Engineer: Which surface of the target does this nanobody cover?

Analyst: A helical face of 50S ribosomal protein L29 from Mycobacterium paragordonae, where charged side chains surround a small hydrophobic patch. All structures and binding effects here are computed, not measured.

Engineer: The target sequence is: MNLTLQESSLIGETHADALERMDEKQLKDLQGRLRAAREKNFSLLRRQGAARVEAEGARGAAQPANERRGEKVAVFDEALTRVNQRLDSIREIG

The starting nanobody, numbered sequentially rather than by an antibody scheme, is: EVQLQASGGGFVQPGGSLRLSCAASGYTLKYLAIGWFRQAPGKEREFVSAISTVRGGTTYYADSVKGRFTISRDNSKNTVYLQMNSLRAEDTATYYCAPPRGGTRYDREENYEYWGQGTQVTVSS

The predicted pose of the binder on its target:
Amino acid sequence: MNLTLQESSLIGETHADALERMDEKQLKDLQGRLRAAREKNFSLLRRQGAARVEAEGARGAAQPANERRGEKVAVFDEALTRVNQRLDSIREIG
Amino acid sequence: EVQLQASGGGFVQPGGSLRLSCAASGYTLKYLAIGWFRQAPGKEREFVSAISTVRGGTTYYADSVKGRFTISRDNSKNTVYLQMNSLRAEDTATYYCAPPRGGTRYDREENYEYWGQGTQVTVSS
Repeated sequence: MNLTLQESSLIGETHADALERMDEKQLKDLQGRLRAAREKNFSLLRRQGAARVEAEGARGAAQPANERRGEKVAVFDEALTRVNQRLDSIREIG
Repeated sequence: EVQLQASGGGFVQPGGSLRLSCAASGYTLKYLAIGWFRQAPGKEREFVSAISTVRGGTTYYADSVKGRFTISRDNSKNTVYLQMNSLRAEDTATYYCAPPRGGTRYDREENYEYWGQGTQVTVSS
């Protein structure tokens, strides 16, 4: 999986020590950035998949580039889970 | 854009079984969480079951189906299955599968956006 520098930096912000230092506003901002990155990759996955099916049929649905893009979606989902768990813990105290 | 397609519905007697399939052409599902919901006419769509990504490996069930339904993933067929056993009249509904928004609770309808067409399950004597 080939993360850009921006993607790697964004994911790095979701490690536990970084999250513990963030307030709710910072966590919501990080959440929004992660959602945008996740959606960008998921949208491309769906569009490229649809174009490929139209051109070539359903065979090869799991070609390598499609696999790597899907893996990025999963990585951003995992990062989002960490942020949302942190947000939930803050809201449970309030 | 390609949507997930639910299939495998039908008519079955109480106590019977059906297996639903959730599939996409053109992209892999193994890195996506998939949730199943159902909707009877005049009722709200309700959570049935979910499976996390292959990286997470967790399954979730509504209390009303726990022990009777089993969700599974077959990556070689790029398909998520919902095995429904011991079916009851109250399981009659249109069943839908969809991927949730990332990092969300899988049992909340508002966390899903990309609904495809559903498959009808009818349980009657």

Every change is in the binder, starting with p.Gly26Lys, p.Tyr31Phe, p.Leu32Pro and p.Gly103Asn. The glycine backbones hydrogen-bond to target Asn66 and Asn84 respectively, Tyr31 lies along target Glu67, Gly70, Glu71 and Ala74, and Leu32 touches target Phe42. Is predicted binding worse or better?

Analyst: Worse, with no reliable placement on the target. Four contact positions change together, so none can be singled out.

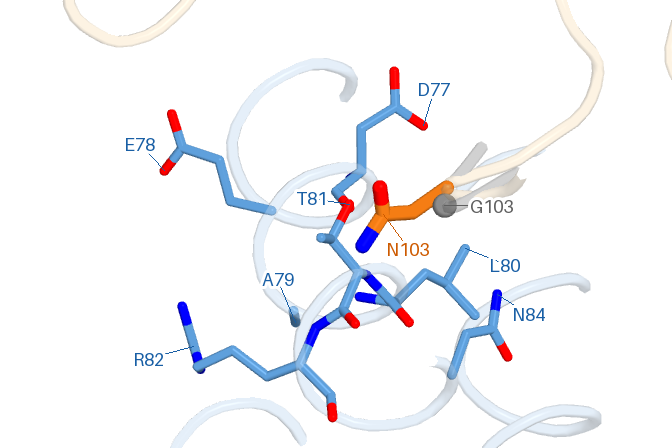
p.Gly103Asn, overlaid on the starting pose near target Leu80 and Asn84, with the old side chain gray, the new orange and target residues blue. The close-ups each come from a single predicted structure, whose polar contacts are dashed; the text counts only contacts that most of the models share.

Engineer: Take p.Ala33Pro and p.Pro100Ala. Ala33 has no steady contact, while Pro100's backbone bonds to target Arg38. What would you anticipate?

Analyst: A predicted decline, and an uncertain pose. Moving prolines may disturb the shapes of CDR1 and CDR3.

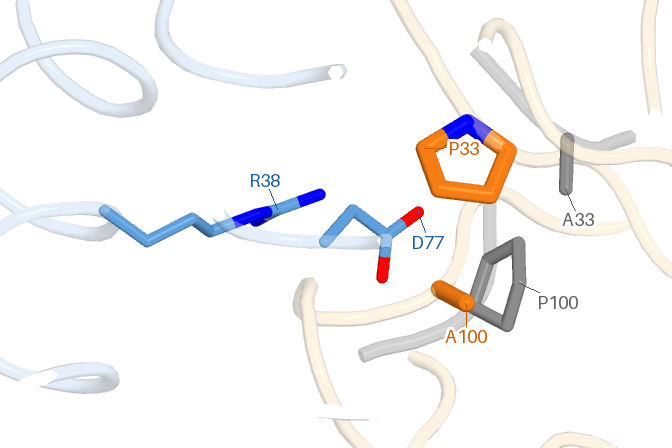
p.Pro100Ala and p.Ala33Pro with target Arg38 and Asp77.

Engineer: Does p.Tyr31Arg with p.Leu32Asp, replacing those same CDR1 packing residues, bind less well in the model?

Analyst: Yes, less well, and without a dependable pose. Aspartate's charge probably suits target Phe42 poorly, though losing the tyrosine ring may also matter.

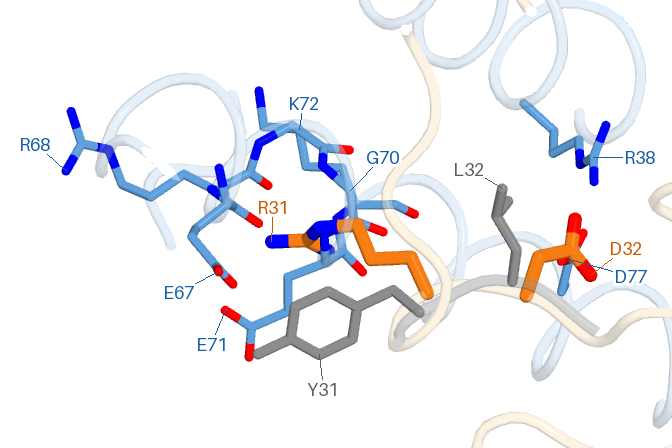
p.Tyr31Arg and p.Leu32Asp, overlaid on the starting pose near target Glu67 and Glu71.

Engineer: In CDR2, Thr53 grazes target Ala74; in CDR3, Glu113 has no steady partner. Do p.Thr53Asn and p.Glu113Asp weaken the interaction?

Analyst: No, the predicted interaction tightens, making this the incumbent. Asn53 packs against and hydrogen-bonds to target Asp77, and binder Val54 settles against Asp77 and Glu78. Binder Gly26 loses Asn66, and Arg55 its Glu78 salt bridge. Asp113 still lacks a partner, so the amide reaching a carboxylate is the likelier, though unproven, explanation.

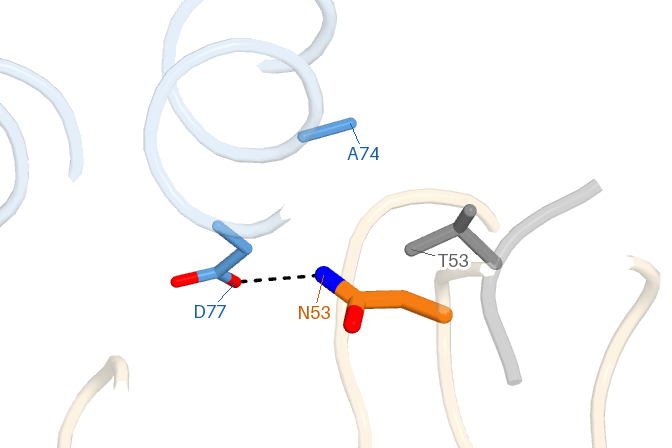
p.Thr53Asn with target Ala74 and Asp77.

Engineer: Gly26's backbone now bonds to target Arg52, and Gly103's to Arg35 and Asn84. Is p.Gly26Leu with p.Gly103Val an upgrade?

Analyst: No, a predicted downgrade, with no trustworthy pose. Added bulk at either glycine could disturb backbone bonding here.

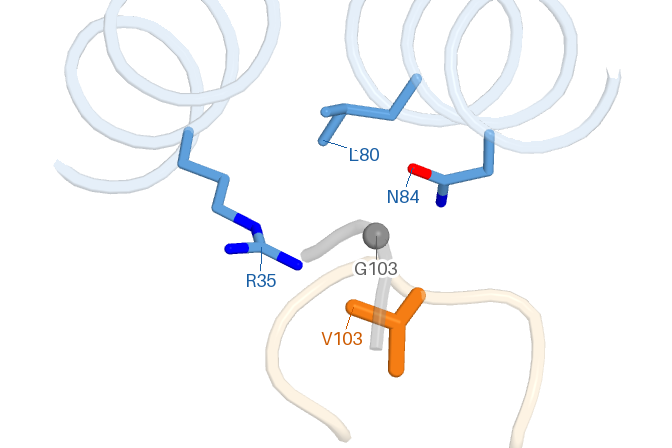
p.Gly103Val with target Arg35, Leu80 and Asn84.

Engineer: Pair p.Gly26Leu with p.Tyr27Met instead. Tyr27 rests on target Leu45 and Arg46. Is modelled binding worse or better?

Analyst: Better, and both changes carry forward. Leu26 trades the Arg52 bond for packing on target Gly49, while Met27 keeps the tyrosine's partners. Binder Val2 gains a backbone bond to Arg46. Flexible methionine may accommodate its larger neighbour.

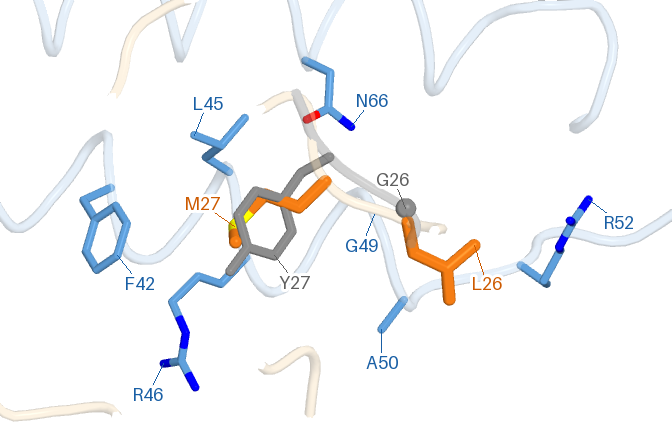
p.Tyr27Met and p.Gly26Leu with target Leu45, Arg46 and Gly49.

Engineer: Consider p.Leu26Glu, p.Tyr31Leu, p.Arg55Gly and p.Tyr114Met. Leu26 touches target Gly49, Tyr31 hydrogen-bonds to Glu67 and Glu71, Arg55 again pairs with Glu78, and Tyr114 bonds to Glu39 while packing on Phe42 and Arg46. What do you expect?

Analyst: A steep predicted decline, with no credible pose. Removing two tyrosines and a salt bridge plausibly strips too much polar anchoring.

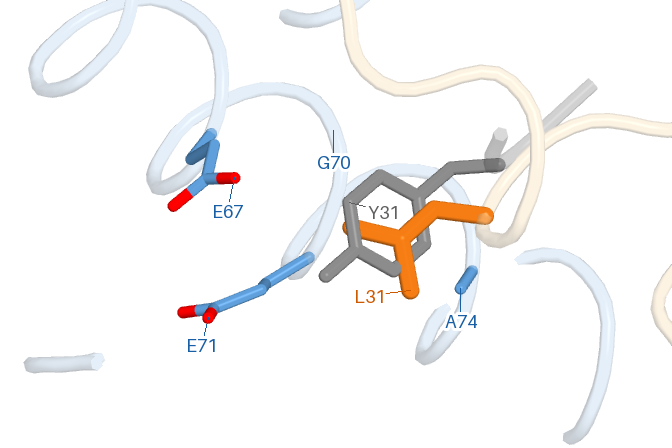
p.Tyr31Leu with target Glu67, Gly70, Glu71 and Ala74.

Engineer: Gly103 retains its two backbone partners, and Glu109 has no steady contact. Does p.Gly103Val with p.Glu109Ala bind less well than the incumbent?

Analyst: Yes, much less well by prediction. Val103 packs on target Asp77 and keeps Asn84 but loses Arg35. Binder Leu26 and Arg101 gain backbone bonds to target Asn66 and Arg38, so the contacts hardly explain the drop.

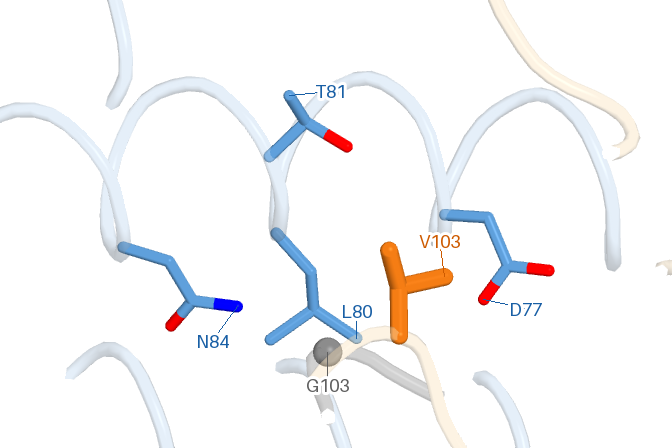
p.Gly103Val with target Asp77, Leu80 and Asn84.

Engineer: Does p.Gly103Val with p.Ala33Pro, where alanine still has no partner, weaken the interaction?

Analyst: Yes, it greatly weakens the modelled interaction. Pro33 brushes target Arg38 and Asp77. Val103 meets Asp77 and Leu80 but loses both backbone bonds, which this setting may not compensate for.

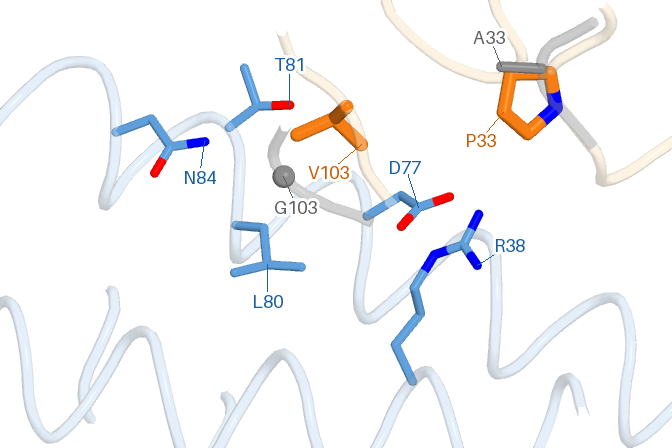
p.Gly103Val and p.Ala33Pro with target Arg38, Asp77 and Leu80.

Engineer: Is p.Gly103Val with p.Pro100Ala an upgrade? Pro100 still bonds to target Arg38.

Analyst: No, a large predicted downgrade, and the placement is unreliable. Both residues supply backbone bonds, so CDR3 may lose its fit.

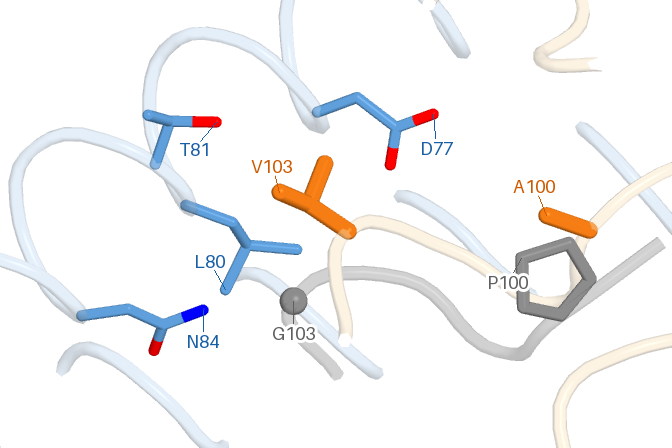
p.Gly103Val and p.Pro100Ala with target Asp77, Leu80 and Asn84.

Engineer: Both Tyr31 and Tyr114 hydrogen-bond to target glutamates. Is computed binding worse or better with p.Tyr31Leu and p.Tyr114Phe?

Analyst: Far worse, with no settled pose. Both hydroxyls disappear, along with one ring, suggesting that hydrophobic bulk alone is insufficient.

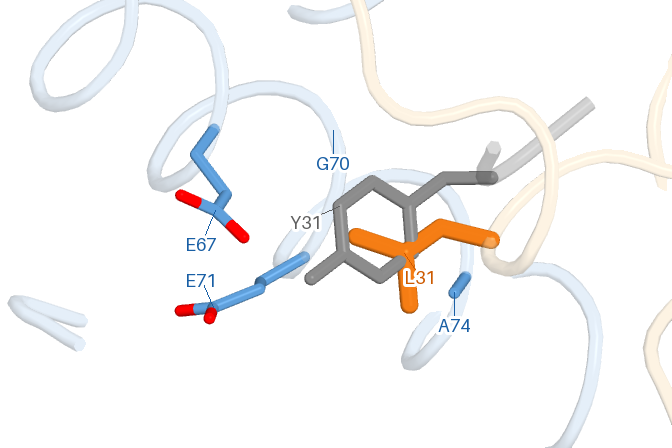
p.Tyr31Leu with target Glu67 and Glu71.

Engineer: Combine p.Tyr31Leu with p.Met27Tyr, restoring tyrosine where methionine touches target Leu45 and Arg46. What would you anticipate?

Analyst: A sharp predicted decline, again without a firm pose. Every variant replacing Tyr31 loses, which points to its importance, although it never changes alone.

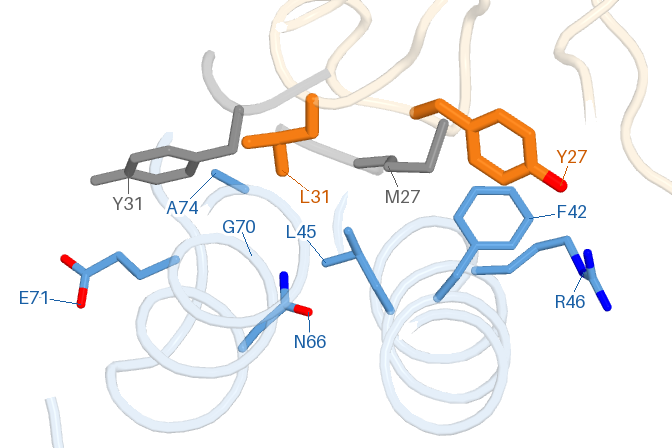
p.Tyr31Leu and p.Met27Tyr with target Leu45, Arg46 and Glu71.

Engineer: Pro99 and Tyr114 both pack on target Phe42. Does p.Pro99Asp with p.Tyr114Trp bind less well?

Analyst: Yes, far less well in the model, which cannot place it convincingly. Aspartate brings charge to a hydrophobic patch, and tryptophan is bulkier and lacks the hydroxyl; either could hurt.

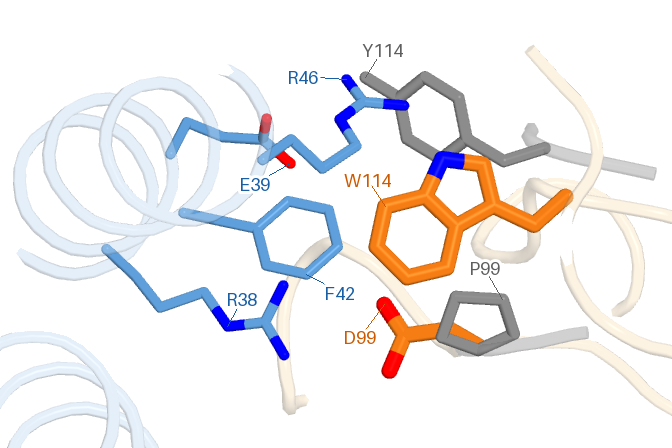
p.Tyr114Trp and p.Pro99Asp with target Glu39, Phe42 and Arg46.

Engineer: Take p.Leu29Ile, p.Leu32Phe, p.Pro100Ala and p.Gly103Val. Leu29 has no steady contact, Leu32 touches target Phe42 and Leu45, and Pro100 and Gly103 make their backbone bonds. Does the interaction weaken?

Analyst: No, it is predicted to tighten, giving a new incumbent with a shifted pose. Phe32 covers target Phe42, Leu45, Gly70 and Val73. Ala100 keeps the Arg38 bond, Val103 packs on Asp77, and Ile29 remains without a partner. Binder Leu26, Thr28 and Arg101 gain bonds to target Asn66, Glu67 and Arg38 respectively, while Val2's contacts and Leu26's packing on Gly49 go.

The two CDR3 changes fare badly by themselves, so the CDR1 pair makes the difference, probably because the ring fills the hydrophobic patch more fully.

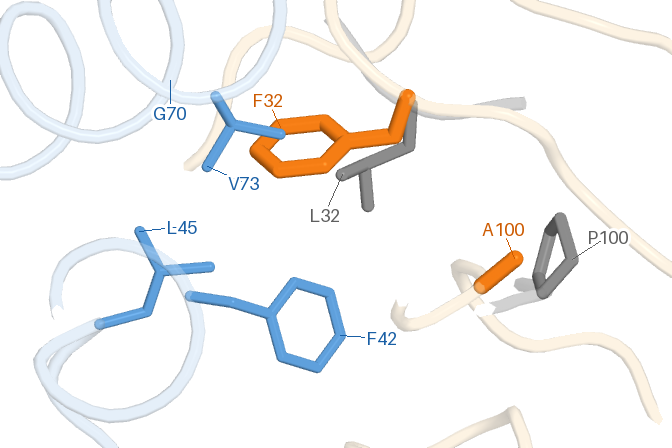
p.Leu32Phe and p.Pro100Ala with target Phe42, Leu45, Gly70 and Val73.

Engineer: Neither Ala33 nor Glu109 has a steady contact. Is p.Ala33Pro with p.Glu109Ala an upgrade?

Analyst: Yes, a predicted upgrade, and both stay. Pro33 only skims target Arg38 and Asp77, and Ala109 has no partner, so contacts explain little. Both appear in earlier losing variants; perhaps proline stiffens CDR1 usefully only in this setting.

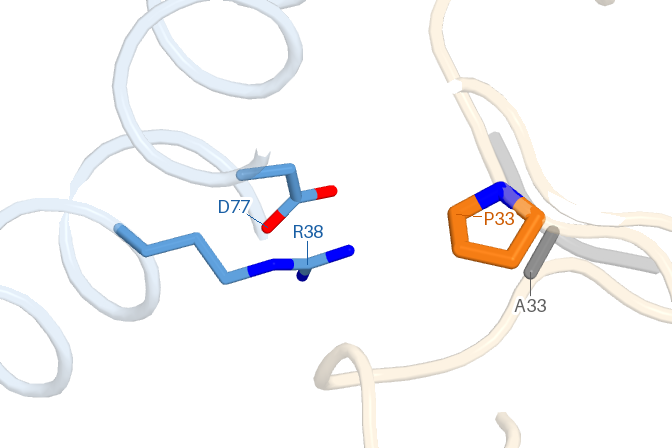
p.Ala33Pro with target Arg38 and Asp77.

Engineer: Ala100's backbone bonds to target Arg38, which Gly102 grazes. Is predicted binding worse or better with p.Ala100Lys and p.Gly102Asn?

Analyst: Much worse. The pose moves, that bond disappears, and both new residues make only glancing contact. Binder Asp113 loses a salt bridge to target Arg46, and Tyr114 loses bonds to the Ser43 and Arg46 backbones. Crowding or lysine's charge near Arg38 may displace the loop.

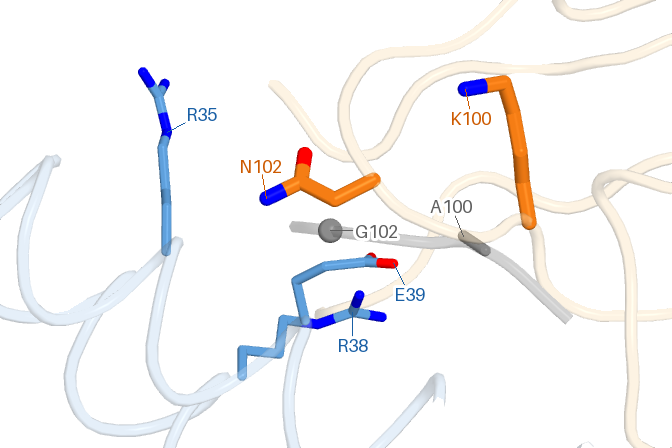
p.Ala100Lys and p.Gly102Asn with target Arg35, Arg38 and Glu39.

Engineer: Leu26 packs on target Val53 and bonds through its backbone to Asn66; Gly102 still skims Arg38. What do you expect from p.Leu26Val with p.Gly102Ile?

Analyst: A large predicted decline. The shorter Val26 keeps Asn66 but loses Val53, and Ile102 adds no real contact. Lost packing or lost glycine flexibility could be responsible.

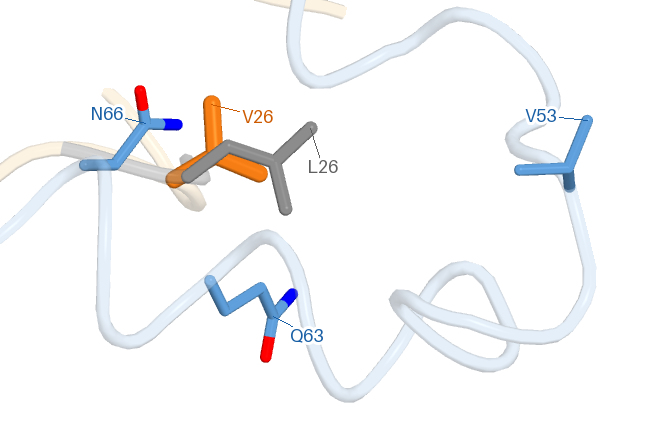
p.Leu26Val with target Val53, Gln63 and Asn66.

Engineer: Which design comes out best overall?

Analyst: The incumbent that adds p.Ala33Pro and p.Glu109Ala. It is predicted to bind far better than the start, with moderate confidence in its interface: EVQLQASGGGFVQPGGSLRLSCAASLMTIKYFPIGWFRQAPGKEREFVSAISNVRGGTTYYADSVKGRFTISRDNSKNTVYLQMNSLRAEDTATYYCAPARGVTRYDRAENYDYWGQGTQVTVSS

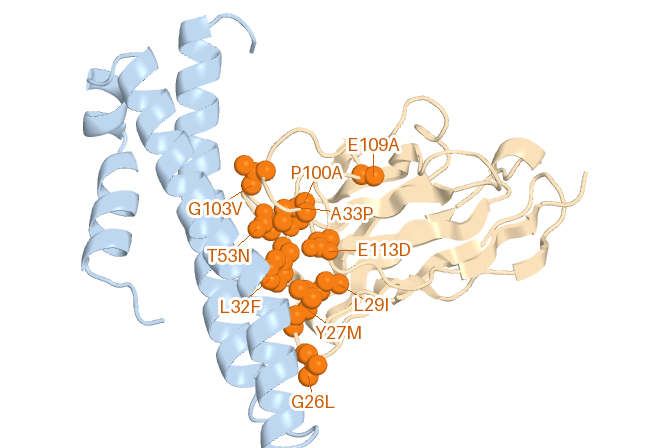
The final complex, with the target pale blue, the binder pale orange and changed side chains as orange spheres.

Engineer: What does this target want from a binder?

Analyst: The predictions favor hydrophobic cover around target Phe42 and Leu45, supplied by binder Phe32, Pro99 and Tyr114, with Leu26 reaching target Val53. Around that core they favor polar partners: binder Thr28 and Tyr31 for target Glu67, Asn53 for Asp77, Arg101 for Glu39, Asp113 for Arg46, and Tyr114 for the helix backbone.

They disfavor replacing either of those tyrosines, putting aspartate beside Phe42, and placing lysine at binder position 100 or bulk at 102, near target Arg38. These lessons come from combined changes, and context matters: binder Val103 is favored only in designs that also carry Ile29 and Phe32.